The target was a response regulator receiver domain-containing protein from Parapedobacter.

Target sequence: MNILIIEDEQLAVYMVSQQLRRLKPNAQIIGIKDSVASSVEWLTEHAAAPDLIIMDIGLADGQSFDIFDQTSVKCPVIFLTSHEEYALKAFALKNSLGYLLKPVKKEELEAALAKFDHMMEFFKYRQDVIV

Starting nanobody, numbered sequentially rather than by an antibody scheme: QVQLVESGGGLVQAGGSLRLSCAASGSTFSIYWMGWYRQAPGKQRELVAVILSSGITIYADSVEGRSTISSDNAKNTVYLQLSSLKPEDTAVYYCNADVTLASDPDYVYDYWGQGTQVTVSS

Computed backbone of the complex, before any changes:
């Protein structure tokens, strides 16, 4: 499982990375981006590479919601936020699995990853039935 | 490519101290973090200490108060000082670094050393 992390705070990147490796031992972090601009550039080049994106809402150059307007996001997204007021906007996005308040708690991240696993099993089931 | 080389392991009596070193070398790279993990027989590998490129340090509860991680950025080297060693500190200690390579700056690479044995006699 390939994970892109979009977060501008290095401690938060480290903490989430360690939680992800514990919960998903076979996961690989294939990119760490710290801005809207660098994320758009990366996703324009590697749109199909990540299976999951962990995405902070507040970045140095704007809100990560702006990424969806500038490039294609083709995988599920878990949002991170320090601000509860963005929950409705995060929930409205089709790719959203939910949002987590920082500091990220292991149990909340585990629950969000369980939604990802359930969605992937449902998608597999539909492929087998339709094909 | 990046190579991590550990040194400073060995046999120590309980209550003693060790200083582990890890030197990173190879292709041009930028470090996100470097640190130490350990694995005792029959246990999962666990964090000991890590230093982020910002200088933030993180310690496992099991070594808090008796360990110090530091870096020499000019040498791409991190040091772990362990004191008041206990038999339960017996493990293989692995250096770890997450980096970007100048040749492939869009990807994060995870490197591990071969490990150094630390044995604490009772």
């Amino acid at each position: 499982m390939n994970i892109l992390i979009i977060e501008d705070e290095q401690l938060a990147v480290y903490m989430v990375s360690q939680q992800l490796r514990r919960l998903k031992p076979n996961a690989q972090i294939i990119g760490i981006k710290d801005s809207v601009a660098s994320s758009v550039e990366w996703l324009t080049e590697h749109a199909a590479a990540p299976d999951l994106i962990i995405m902070d809402i507040g970045l140095a150059d704007g809100q990560s919601f702006d990424i969806f307007d500038q490039t294609s996001v083709k995988c599920p997204v878990i949002f991170l936020t320090s601000h509860e007021e963005y929950a409705l906007k995060a929930f409205a996005l089709k790719n959203s699995l939910g949002y987590l308040l920082k500091p990220v708690k292991k149990e909340e991240l585990e629950a969000a990853l369980a939604k990802f696993d359930h969605m992937m099993e449902f998608f597999k089931y539909r492929q087998d039935v339709i094909v | 490519q990046v190579q991590l080389v550990e040194s400073g392991g060995g046999l120590v009596q309980a209550g003693g101290s060790l200083r582990l070193s890890c030197a990173a070398s190879g292709s041009t790279f930028s470090i996100y973090w470097m640190g130490w993990y350990r694995q005792a027989p029959g246990k999962q590998r666990e964090l000991v200490a890590v230093i982020l490129s910002s200088g933030i340090t993180i310690y496992a509860d099991s070594v808090e108060g008796r360990s110090t991680i530091s870096s020499d950025n000019a040498k791409n080297t991190v040091y772990l000082q362990l004191s008041s060693l206990k038999p339960e500190d017996t493990a293989v200690y692995y250096c770890n670094a997450d980096v970007t390579l100048a040749s492939d700056p869009d990807y994060v690479y995870d490197y591990w050393g071969q490990g150094t044995q630390v044995t604490v006699s009772s």

All structures and binding changes were computational predictions, not measurements.

## Design 1: L52→F

Binder L52, in CDR2, rested against Q10, L11 and Y14 on a target helix. The L52→F complex was predicted to bind far less tightly than the starting design, which remained the current lead. The variant could not be placed reliably, so crowding by the larger ring was only a possible cause.

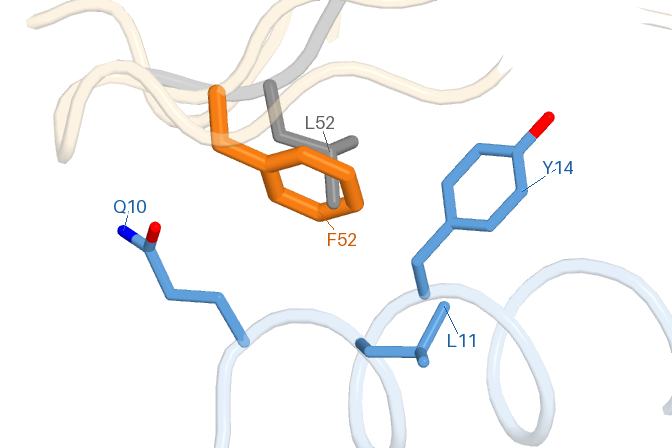
L52→F beside target Q10, L11 and Y14, with the old side chain gray, the new one orange and target residues blue. These views use one predicted model apiece and draw its polar contacts as dashes; some don't hold up in repeat predictions, and the text doesn't count them.

## Design 2: W33→M

Binder W33, in CDR1, touched target V13, Y14, S17 and I32. W33→M likely made a far poorer binder than the current lead. No dependable binding geometry emerged; a thin, flexible methionine presumably could not replace the broad indole surface.

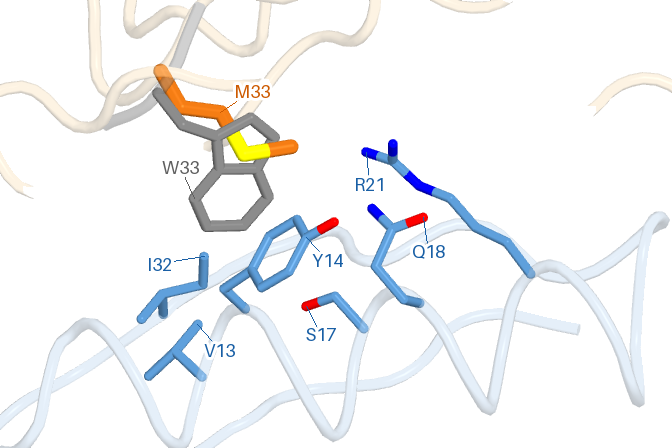
W33→M with target V13, Y14, S17 and I32.

## Design 3: S53→P

Binder S53, in CDR2, made backbone and side-chain hydrogen bonds with target Q10. With S53→P, predicted binding deteriorated sharply versus the current lead. The new contacts were uncertain, but proline lacks both a hydroxyl and a backbone NH, and may also have distorted the loop.

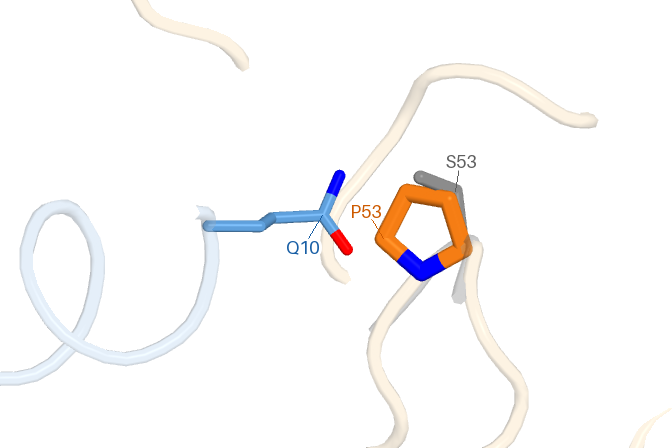
S53→P laid onto the earlier design's pose, beside target Q10.

## Design 4: L52→V

This edit shortened the binder leucine lying against target Q10, L11 and Y14. In the model, L52→V strongly disfavored binding relative to the current lead. The variant had no trustworthy placement; valine may have been too short to reach across this patch.

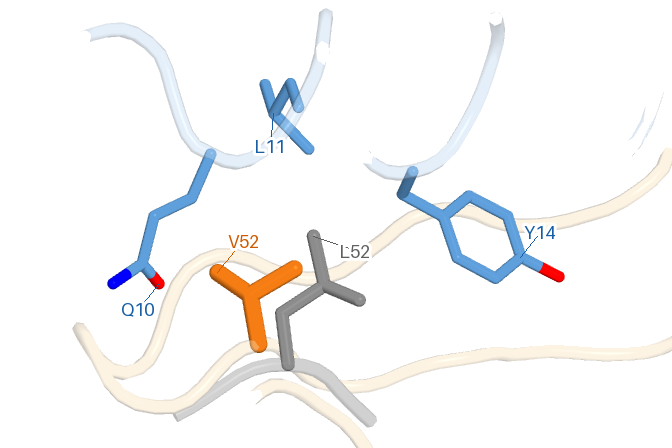
L52→V with target Q10, L11 and Y14.

## Design 5: D98→Y

Binder D98, in CDR3, formed a salt bridge with target R21. All told, the D98→Y variant was predicted to bind far more strongly, and it became the current lead.

Y98 lay against target I29. Binder Y37 gained a hydrogen bond to target R21, while binder Y107 gained contact with target W42 and a hydrogen bond to H46. An uncharged, largely hydrophobic side chain probably suited this spot better than a carboxylate, which is costly to remove from water.

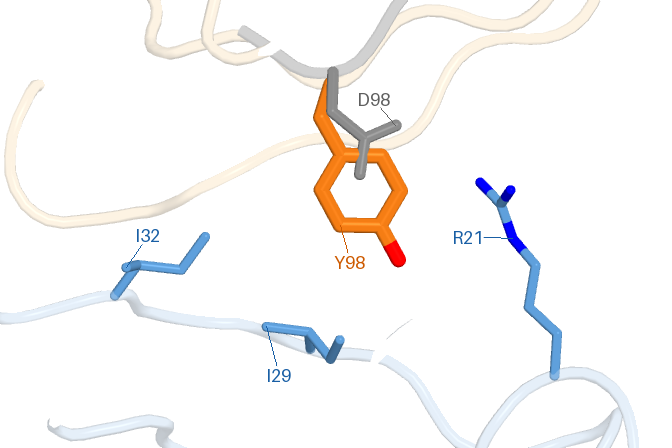
D98→Y with target R21, I29 and I32.

## Design 6: N96→Q

Binder N96, in CDR3, hydrogen-bonded to target R21. The modelled N96→Q complex held together less tightly than the current lead. Q96 only grazed R21, suggesting that the extra methylene moved the amide out of bonding position.

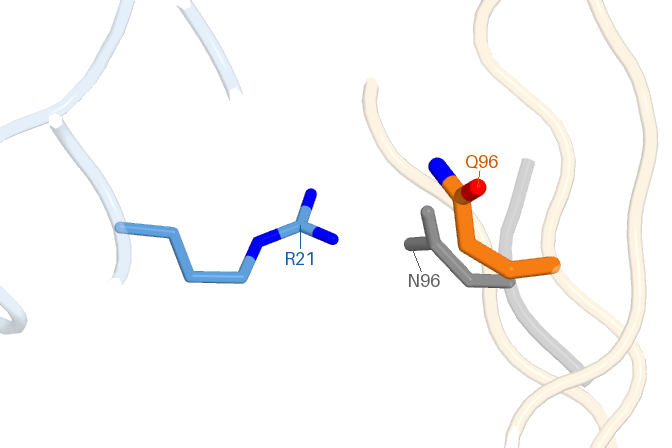
N96→Q beside target R21.

## Design 7: Y107→F

Binder Y107, in CDR3, sat against target I30, W42 and H46 and hydrogen-bonded to H46. Y107→F gave a better predicted binder than the current lead and was carried forward.

F107 kept the ring contacts without the hydrogen bond, and binder Y37 lost its bond to target R21. The ring apparently did the useful work, while the hydroxyl may not have repaid the cost of burial.

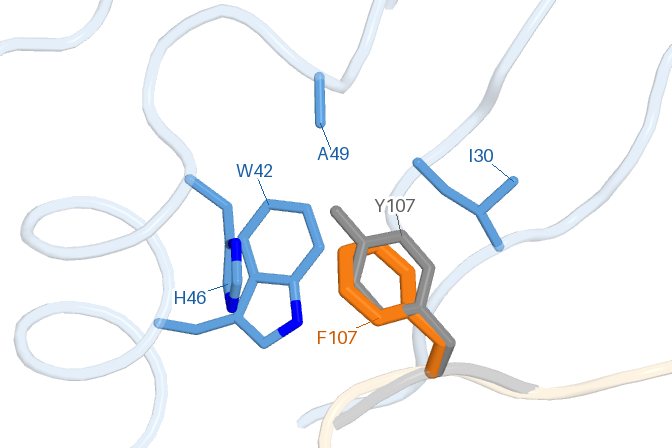
Y107→F with target I30, W42, H46 and A49.

## Design 8: D106→R

Binder D106, in CDR3, touched target W42 and H46, with a backbone hydrogen bond to W42 and another hydrogen bond to H46. With D106→R, computed binding fell steeply versus the current lead.

R106 made backbone hydrogen bonds with target K33 and W42 and a salt bridge with E45, but lost the H46 contacts and the packing against W42. Binder Y32 also lost a backbone hydrogen bond with target Q10. Arginine's bulk may have outweighed the favorable charge pairing.

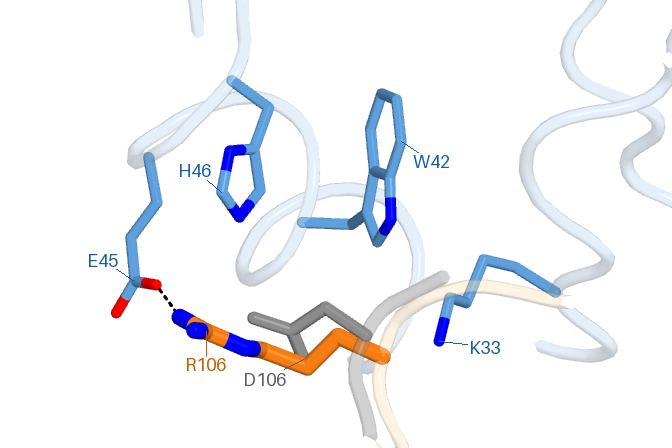
D106→R with target K33, W42, E45 and H46.

## Design 9: D106→V

Here valine replaced the binder aspartate that contacted target W42 and H46. D106→V was predicted to disfavor binding relative to the current lead. V106 kept the packing and the backbone bond but lost the hydrogen bond to H46. A branched, nonpolar side chain may have been a poor fit for this loop position.

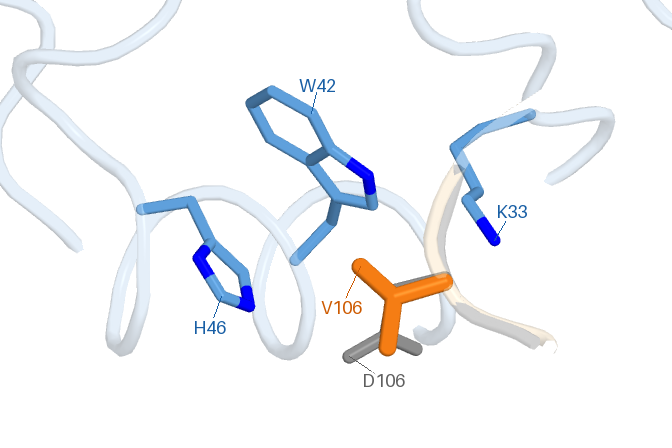
D106→V with target K33, W42 and H46.

## Design 10: L52→F

In the current lead, now carrying D98→Y/Y107→F, binder L52 touched target Q10 and Y14. Overall, the L52→F variant was expected to bind more weakly. F52 reached target L11 as well, but binder Y32 and S54 lost backbone hydrogen bonds with target Q10. The ring probably nudged its neighbors out of position.

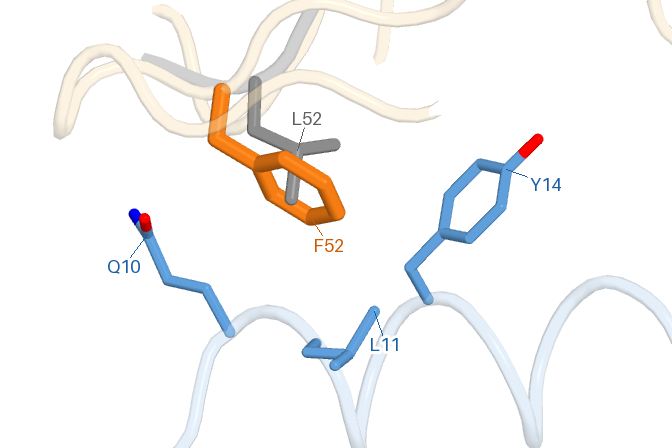
L52→F with target Q10, L11 and Y14.

## Design 11: D106→S

Binder D106 still leaned on target W42 and H46 and hydrogen-bonded to both. The D106→S complex was predicted to bind about as tightly as the current lead, and the edit was not kept. S106 retained only the backbone bond to W42. Neither the charge nor the H46 bond therefore seemed essential, provided the residue stayed small and polar.

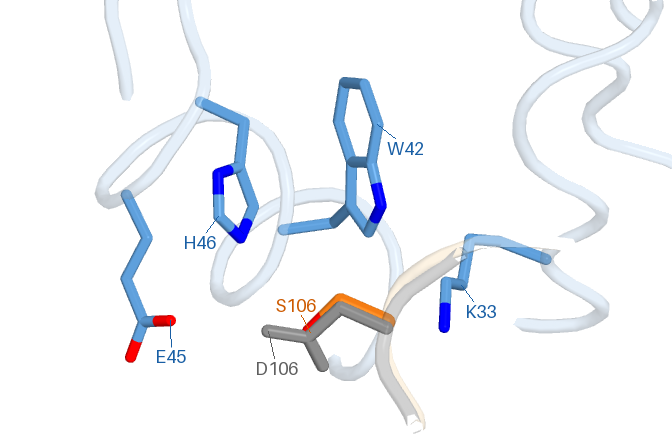
D106→S with target K33, W42, E45 and H46.

## Design 12: S54→R

Binder S54, in CDR2, held target Q10 through backbone and side-chain hydrogen bonds. The model put S54→R roughly on par with the current lead, which stayed unchanged. R54 kept the backbone bond and lay along Q10, while binder Y37 regained its bond to target R21. These gains may have offset the lost hydroxyl.

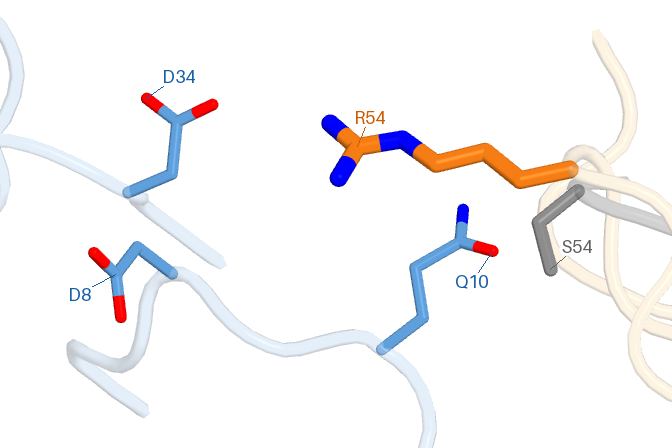
S54→R with target D8, Q10 and D34.

## Design 13: Y98→M

Binder Y98 rested against I29 in a target loop. With Y98→M, predicted binding improved, and this variant became the current lead.

M98 only brushed target I29 and I32. Binder Y37 gained a hydrogen bond to target R21, while binder Y32 lost its backbone bond with target Q10. These contacts did not clearly explain the gain, though flexible methionine may have fitted more easily than a rigid ring.

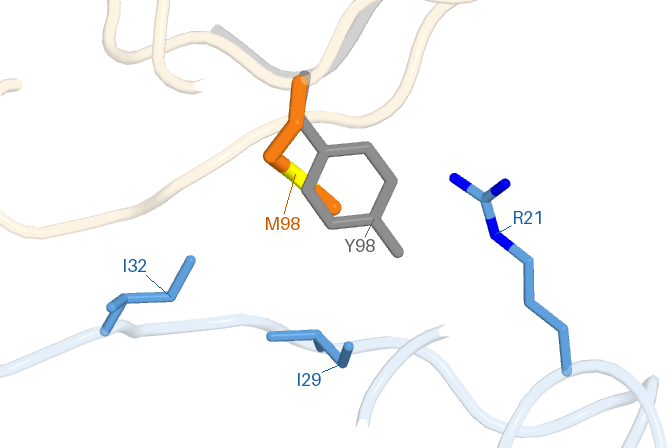
Y98→M with target R21, I29 and I32.

## Design 14: T100→V

Binder T100, in CDR3, had no lasting contact with the target. T100→V had an essentially neutral influence on modelled binding and was not adopted. Binder Y32 gained contacts with target Q10, but V100 itself stayed unengaged, probably explaining why exchanging a hydroxyl for a methyl mattered little.

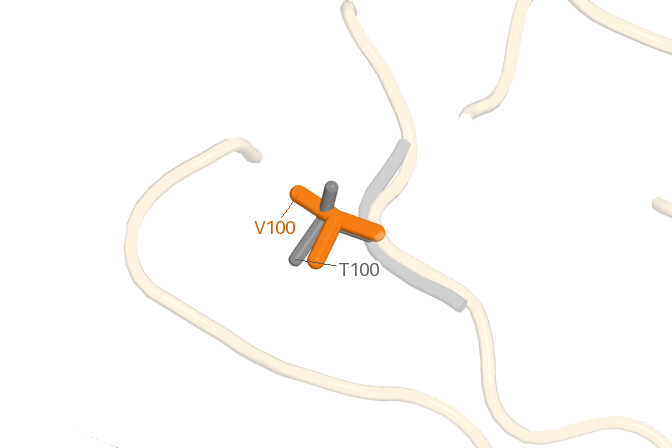
T100→V, with no target residue close enough to be drawn.

## Design 15: L52→I

In the current lead, binder L52 contacted target Q10, L11 and Y14. All told, the L52→I variant was predicted to bind about the same, and leucine stayed. I52 touched the same residues; binder I56 gained contact with target L11, while binder S54 lost its side-chain bond to target Q10. Matching leucine's size and hydrophobicity appeared sufficient.

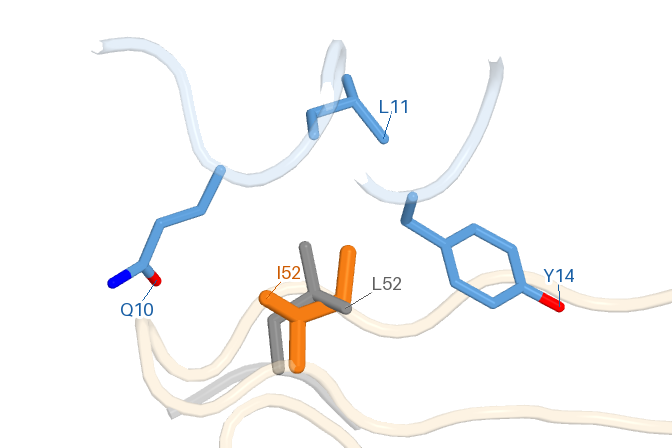
L52→I with target Q10, L11 and Y14.

## The final design

The best design carried D98→M/Y107→F. It was predicted to bind far more strongly than the starting nanobody, with a confidently modelled interface.

Final sequence: QVQLVESGGGLVQAGGSLRLSCAASGSTFSIYWMGWYRQAPGKQRELVAVILSSGITIYADSVEGRSTISSDNAKNTVYLQLSSLKPEDTAVYYCNAMVTLASDPDFVYDYWGQGTQVTVSS

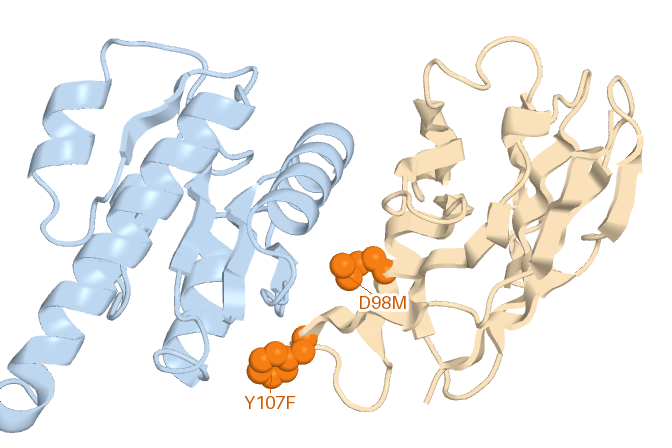
The final complex, with the target pale blue, the binder pale orange and the side chains changed by D98→M/Y107→F as orange spheres.

## What the predictions favored

Against the target helix bearing Q10, L11 and Y14, the predictions favored keeping binder W33 and S53, with leucine or isoleucine at 52. Methionine at 33, proline at 53, and valine or phenylalanine at 52 were substitutions to avoid. Binder position 54 tolerated arginine, and position 100 tolerated valine.

Around target R21 and I29, they favored asparagine over glutamine at binder position 96, and an uncharged, hydrophobic side chain at 98, where methionine beat tyrosine and tyrosine far outdid aspartate. R21 still had polar partners in the final design, in binder Y37, N96 and D110.

At target I30, W42 and H46, they favored phenylalanine over tyrosine at binder position 107. Binder position 106 did best with a small polar residue, aspartate or serine. Valine there weakened predicted binding, and arginine weakened it greatly despite forming a salt bridge.